The starting design is a nanobody that sits against a putative transcriptional regulator from Bacillus, or possibly one domain of it. All structures and binding outcomes here come from computation, and none is measured.

Target: MKNIFKELFQSNRISQTEQYGVVIITENPEKDSVLYQEELRAMMRYHHVVKYHEISAEEIRNIAPHLPLDKLPAFALIREGIYRSESLKSRLEDTIVCSAKTGEIIVMIELLGQQK

Starting design: QVQLVESGGGLVQAGDSLRLSCAASGRTSSILLVAWFRQAPGKEREFVAAIVWRSGSAYYADSVRGRFTISKDNAKNTVNLRMNSLKSEDTAIYYCAAQTPRRRGSFLRGDFYDYWGQGTQVTVSS

Predicted complex (target, then binder):
Amino acid sequence: MKNIFKELFQSNRISQTEQYGVVIITENPEKDSVLYQEELRAMMRYHHVVKYHEISAEEIRNIAPHLPLDKLPAFALIREGIYRSESLKSRLEDTIVCSAKTGEIIVMIELLGQQK
Amino acid sequence: QVQLVESGGGLVQAGDSLRLSCAASGRTSSILLVAWFRQAPGKEREFVAAIVWRSGSAYYADSVRGRFTISKDNAKNTVNLRMNSLKSEDTAIYYCAAQTPRRRGSFLRGDFYDYWGQGTQVTVSS
């Protein structure tokens, strides 16, 4: 009885289409949106990227200091919500790739989506 | 399993062009990404270029961007690296590598790749 419930919950998580988000990191998100419009447009072509988060580099240094922020704008590819209550900080702990080079992000986006 | 065989290496002079090929065989339907790495004497193996198997999207190391072109020949299951404007600094053993499904890691690192060829020597003389 207990094993059936555990397997069912794990199976449901695994069988769902995985969805991803991109965290856009700039010095001032309210003013810096013009700095990444082409990059955002390129990433928006991929339907398995479902959410875009804009956040300051200062906040990222507070909540996810492990991310390399050598150049800005930078982009972090994350998994969106396997769990309903996950915070952005929690999802950033499992960042797939973080780079200022959008080509690197897009290659990873494509690899993650090839099973669709 | 996947097997990779590189060819096309040789001795050339600075400024010349050269075309490397990587022939893939076996369970090639599992391949997601093919990359070229190189290793010069006394140096660590370094990333050169990668191509997404299905889409043809390409990514290049800064040191070769604009001089090298990676491409795929779907009819022959081969990946080619066309190297223009070769410099002595390009002298290395060039390796083809292939990646199968993986949930994280950097494709710029060698430990991302499951299959490797034996390498082909490129020597650029002045």
């Amino acid at each position: 009885m207990k094993n059936i419930f555990k397997e069912l919950f794990q199976s449901n998580r695994i069988s769902q289409t995985e969805q991803y988000g991109v965290v856009i990191i700039t010095e001032n998100p309210e003013k810096d949106s013009v700095l990444y419009q082409e990059e955002l447009r390129a990433m928006m072509r991929y339907h398995h990227v479902v959410k875009y988060h804009e956040i300051s580099a200062e906040e990222i240094r507070n909540i996810a200091p492990h991310l390399p922020l050598d150049k800005l704008p930078a982009f972090a590819l994350i998994r969106e919500g396997i769990y309903r209550s996950e915070s952005l900080k929690s999802r950033l702990e499992d960042t797939i790739v973080c780079s200022a080079k959008t080509g690197e992000i897009i290659v990873m986006i494509e690899l993650l989506g090839q099973q669709k | 399993q996947v097997q990779l065989v590189e060819s096309g290496g040789g001795l050339v002079q600075a400024g010349d062009s050269l075309r490397l090929s990587c022939a893939a065989s076996g369970r090639t339907s599992s391949i997601l990404l093919v990359a070229w790495f190189r290793q010069a004497p006394g140096k660590e193996r370094e990333f050169v270029a990668a191509i997404v198997w299905r889409s043809g999207s390409a990514y290049y190391a800064d040191s070769v961007r604009g001089r090298f072109t990676i491409s795929k020949d779907n009819a022959k299951n081969t990946v080619n690296l066309r190297m223009n404007s070769l410099k002595s600094e390009d002298t290395a053993i060039y390796y083809c590598a292939a990646q199968t499904p993986r949930r994280r890691g950097s494709f710029l690192r060698g430990d991302f790749y499951d299959y490797w060829g034996q390498g082909t020597q490129v020597t650029v003389s002045s």

Numbering is sequential along each chain, with no antibody scheme, and residues are the binder's unless marked as the target's. All three CDR loops meet a target helix. L33, V52, F107 and F112 cover its hydrophobic V107, M108 and L111, while S55 and S57 hydrogen-bond to its E110. Nearby, D62, R103 and R104 form salt bridges with target K101, E18 and D94, respectively.

## Mutant 1: R54I, R102A, F107M

R54 grazes target Q114, R102 grazes target L112, and F107 packs against target E104, V107 and M108. The mutant scores far below the start, with no reliable pose. Flexible methionine may cover the helix less well than a ring, though the arginine swaps could also matter.

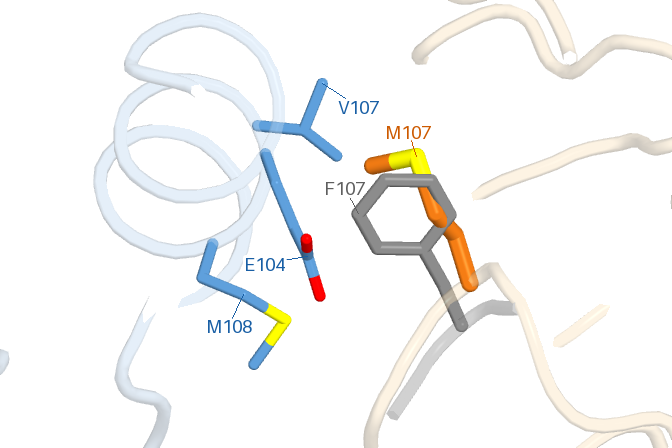
F107M overlaid on the earlier pose by target E104, V107 and M108, with the old side chain gray, the new orange and target residues blue. Only one of the repeated predictions is pictured each time, with dashes for its possible hydrogen bonds; some don't hold up in repeat predictions, and the text doesn't count them.

## Mutant 2: L32Y, L108H

L32 rests on target Q114, and L108 on target E104. Predicted binding is much worse, and the pose is uncertain. More polar rings may fit poorly where leucines lay.

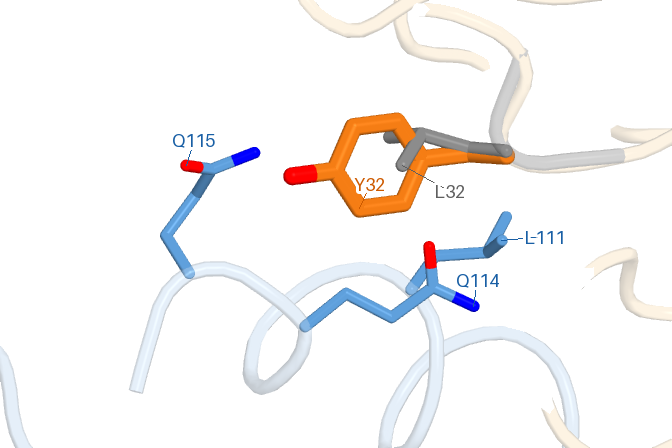
L32Y overlaid on the earlier pose, with target L111, Q114 and Q115.

## Mutant 3: L32N, V52N

Asparagines replace L32, against target Q114, and V52, against target V107. This pair falls far below the start. N52 hydrogen-bonds to target E110 and Q114, while N32 only brushes target L111 and Q114. The new bonds apparently cannot repay the lost nonpolar packing.

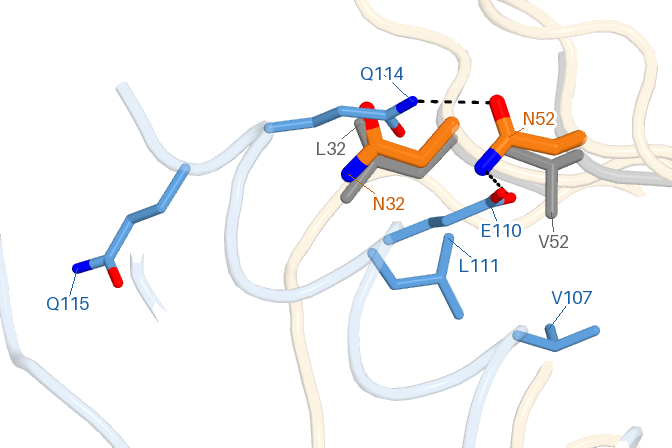
V52N and L32N with target V107, E110, L111, Q114 and Q115.

## Mutant 4: L32A, Y59W, R103Y

L32 contacts target Q114, Y59 lies on target G103 and E104, and R103 pairs with target E18 and makes a backbone hydrogen bond to target R79. The mutant is predicted to bind far worse and cannot be placed reliably. Alanine may offer too little surface, or tryptophan too much bulk.

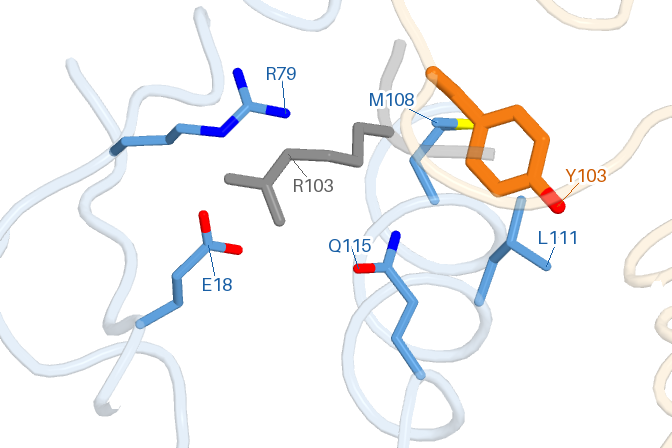
R103Y with target E18, R79, M108, L111 and Q115.

## Mutant 5: R54L, Y59S, L108K

R54 is marginal at target Q114, whereas Y59 and L108 both press on target E104. The result scores well below the start, with no dependable pose. Serine may leave bare the flat patch around target G103.

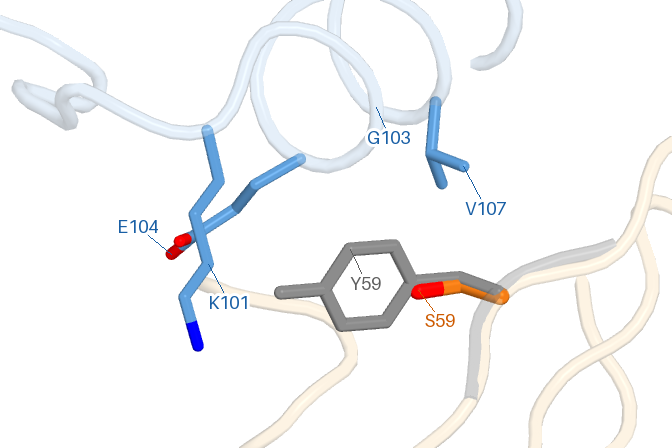
Y59S overlaid on the earlier pose, with target K101, G103, E104 and V107.

## Mutant 6: R102D, G105Q, L108K

R102 skims target L112, G105 skims target I96 and M108, and L108 meets target E104. Predicted binding drops sharply, and no pose is convincing. Lysine's charge offers no evident rescue beside the glutamate, and losing glycine may restrict CDR3.

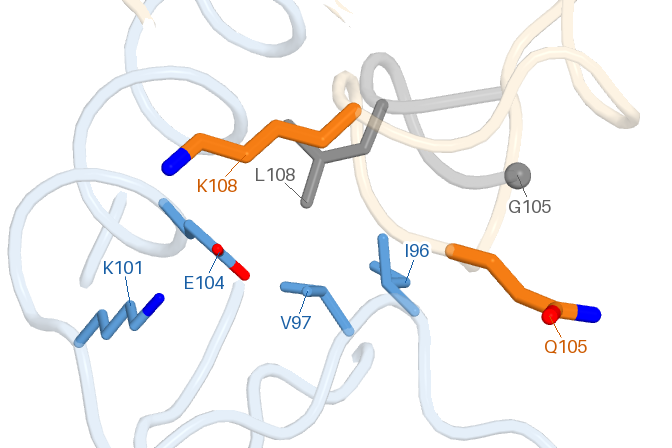
L108K and G105Q with target I96, V97, K101 and E104.

## Mutant 7: L33V, R103A

L33 packs against target L111, and R103 reaches target E18 and R79. Shortening both gives a far lower score and an unresolved pose. Valine may fall short of the helix, and alanine cannot form a salt bridge.

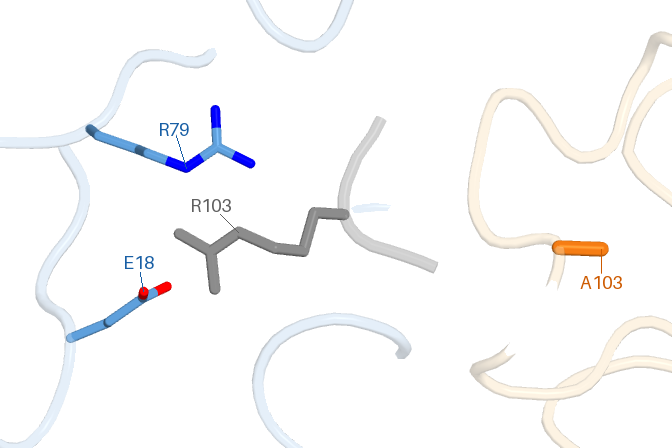
R103A overlaid on the earlier pose, with target E18 and R79.

## Mutant 8: L33M, V52N

L33 and V52 cover target L111 and V107, respectively. The mutant is expected to bind much worse, and its placement is unclear. V52N is shared with mutant 3, suggesting that a polar amide suits this hydrophobic spot poorly.

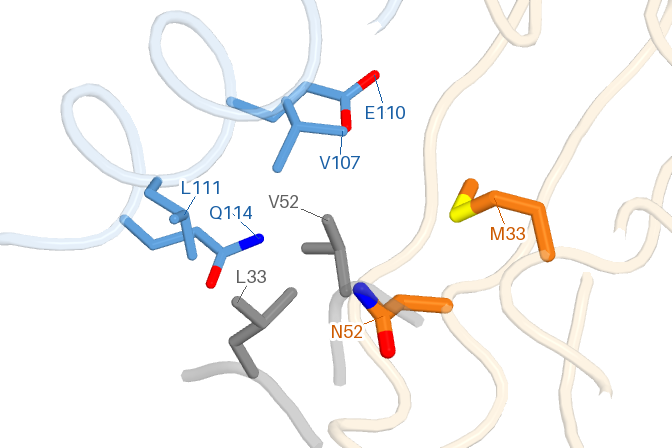
V52N and L33M with target V107, E110, L111 and Q114.

## Mutant 9: R54H, S55Q, Y59Q

R54 lightly touches target Q114, S55 hydrogen-bonds to target E110, and Y59 covers target G103 and E104. Again the score is far below the start, without a trustworthy pose. Glutamine may be too long to replace the serine and too narrow to replace the ring.

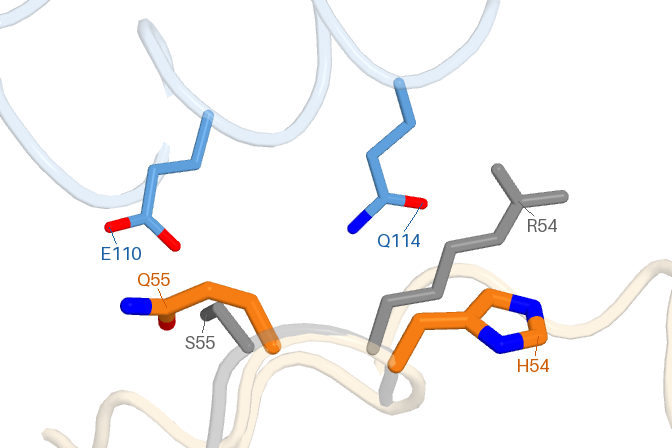
S55Q and R54H overlaid on the earlier pose, with target E110 and Q114.

## Mutant 10: S57T, A58T, R103E

S57 bonds to target E110, A58 has no steady contact, and R103 pairs with target E18 but lies near the like-charged target R79. The mutant is predicted to bind better and becomes the running best. T57 keeps the hydrogen bond and adds packing on target E110, while T58 makes no lasting contact. E103 retains the backbone bond to target R79 and forms a salt bridge with it. Threonine's extra methyl or the relieved repulsion could explain the gain.

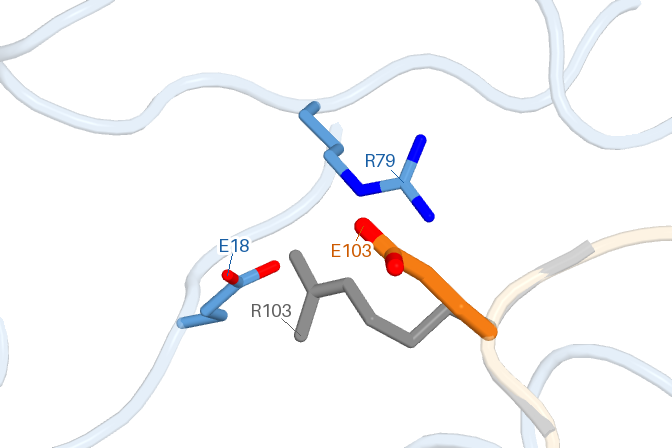
R103E with target E18 and R79.

## Mutant 11: L32A, L33I, V52Y

In the running best, L32 rests on target Q115, L33 on target L111 and V52 on target V107. The mutant scores far below it and finds no reliable pose. Tyrosine may crowd the helix while alanine leaves a gap.

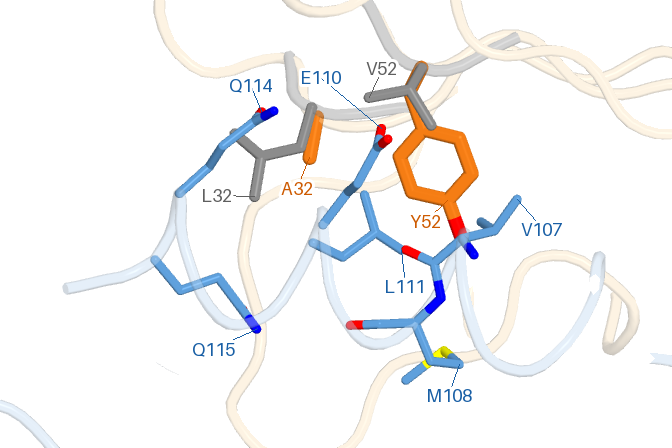
V52Y and L32A overlaid on the earlier pose, with target V107, M108, E110, L111, Q114 and Q115.

## Mutant 12: T57H, Y59E, L108N

T57 bonds to and packs against target E110, while Y59 and L108 contact target E104. Predicted binding is much worse than for the running best, and the pose is doubtful. The swaps remove nonpolar surface, and E59 may repel target E104.

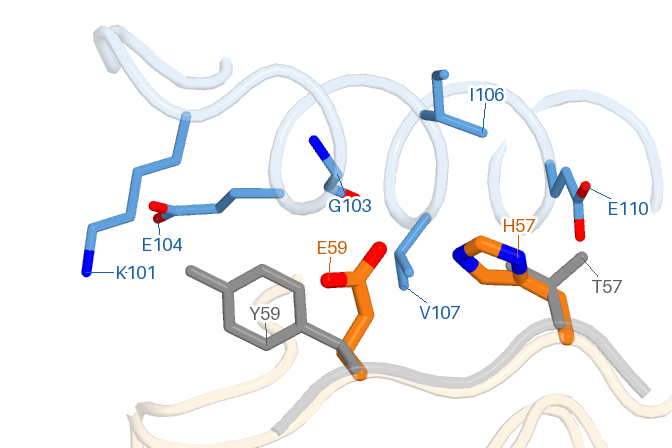
Y59E and T57H overlaid on the earlier pose, with target K101, G103, E104, I106, V107 and E110.

## Mutant 13: L33G, Y59L, S106A

L33 meets target L111, Y59 spans target G103 and E104, and S106 grazes target E104. This combination lands far below the running best, with no settled placement. Glycine removes a packing side chain, and leucine may imitate a flat ring poorly.

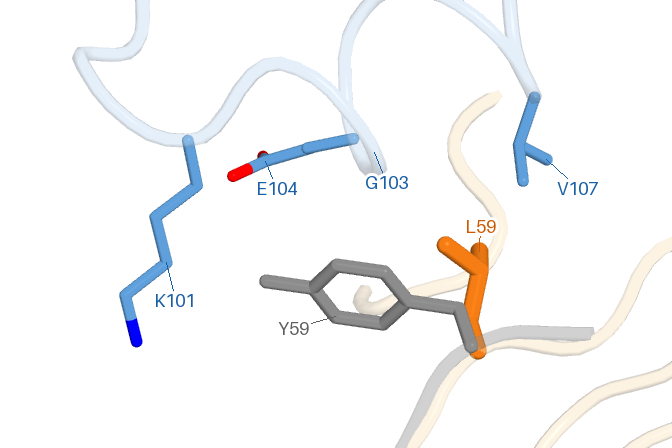
Y59L overlaid on the earlier pose, with target K101, G103, E104 and V107.

## Mutant 14: P101R, E103R

P101 packs against target Q115, and E103 holds target R79 by a salt bridge and a backbone bond. The mutant scores above the running best and replaces it. Neither new arginine has a steady contact, but R102 trades a backbone hydrogen bond to target Q115 for a salt bridge with target E18. Removing proline may let CDR3 rearrange, though the contacts do not clearly explain the gain. The E103 salt bridge appears dispensable.

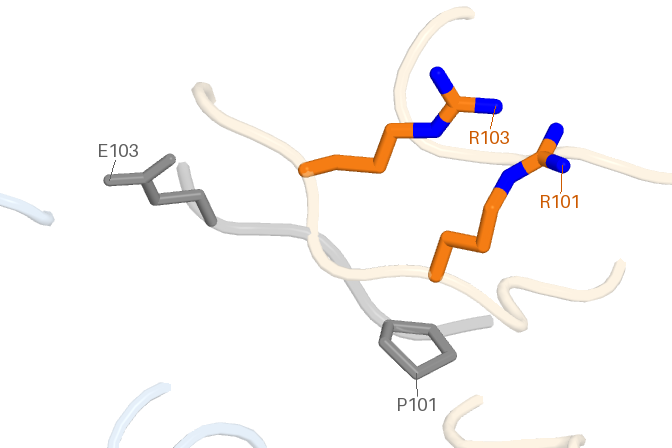
E103R and P101R, with the old binder overlaid on the new pose and no target residue near enough to draw.

## Mutant 15: L33I, Q99L, Y113F

L33 packs against target L111, Q99 only grazes it, and Y113 has no steady contact. Predicted binding is better, making this the running best. I33, L99 and L32 now all pack on target L111, while F113 makes no lasting contact. L32 and R54 gain backbone hydrogen bonds to target Q114. D62 loses its salt bridge to target K101, and R104 no longer lies near the like-charged target R79. Fuller burial of target L111 is a plausible cause. L33I also appears in mutant 11, so that loss may stem from its companions.

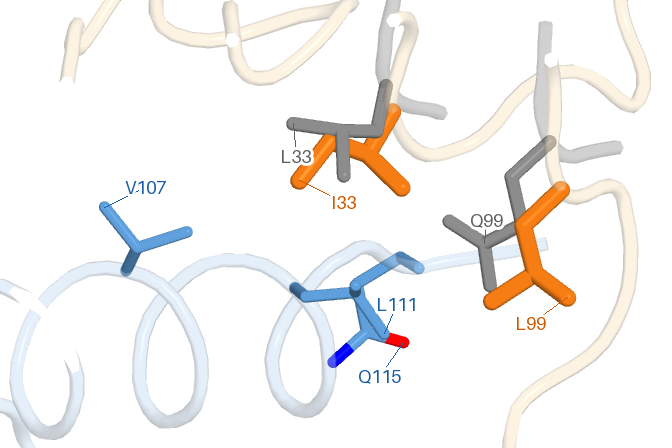
L33I and Q99L with target V107, L111 and Q115.

## Mutant 16: T58W, R102W, R103L

T58 brushes target V107, and R103 now brushes target I96, M108 and L112. R102 packs on target L112 and hydrogen-bonds to the backbone of target L112 and Q114. The mutant scores far below the running best. W102 packs against target I96, M108, L112 and Q115, but W58 and L103 make no steady contact. R102's bonds disappear, as do V52's packing on target V107 and the backbone bonds from L32 and R54 to target Q114. The added bulk may displace the binder.

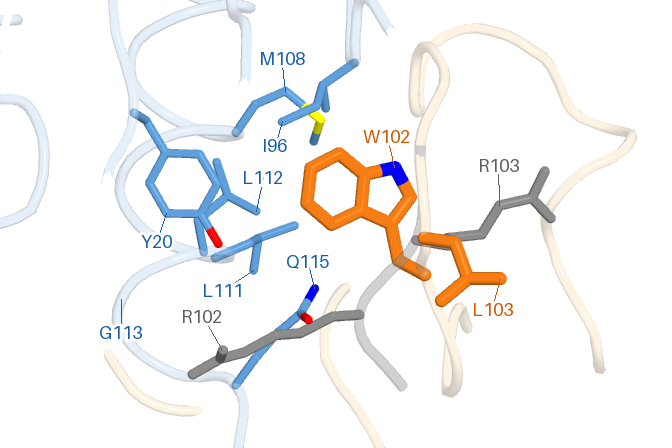
R102W and R103L with target Y20, I96, M108, L111, L112, G113 and Q115.

## What the target wants

Mutant 15 is the overall best, with a confidently modelled interface and far better predicted binding than the start. It carries L33I, S57T, A58T, Q99L, P101R and Y113F, with R103 restored.

Final design: QVQLVESGGGLVQAGDSLRLSCAASGRTSSILIVAWFRQAPGKEREFVAAIVWRSGTTYYADSVRGRFTISKDNAKNTVNLRMNSLKSEDTAIYYCAALTRRRRGSFLRGDFFDYWGQGTQVTVSS

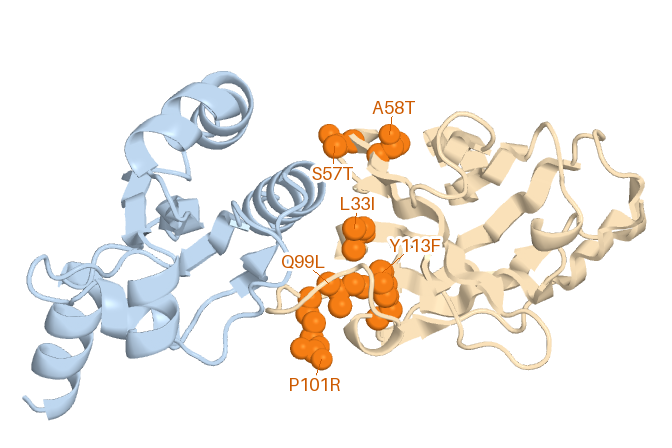
The final complex, with the target pale blue, the binder pale orange and side chains changed from the start as orange spheres.

Every mutant combines swaps, so individual preferences are inferences. The predictions favor hydrophobic cover for the target helix: aliphatic L32, I33 and L99 around target L111, compact V52 on target V107, and aromatic F107 and F112 over target M108. Flat Y59 suits target G103 and E104, with L108 packing alongside.

Polar contacts border this core. Small hydroxyl side chains at 55 and 57 bond to target E110, and S106 to target E104. R102 bonds to the target backbone at the helix end, R104 pairs with target D94, and G105 bonds backbone to backbone with target I96.

The predictions argue against trading core packing for polar groups, shortening position 33, or adding bulk at 52 or 102. Every mutant that replaces L32, V52, Y59 or L108 scores far lower, whereas the salt bridges at 62 and 103 appear expendable.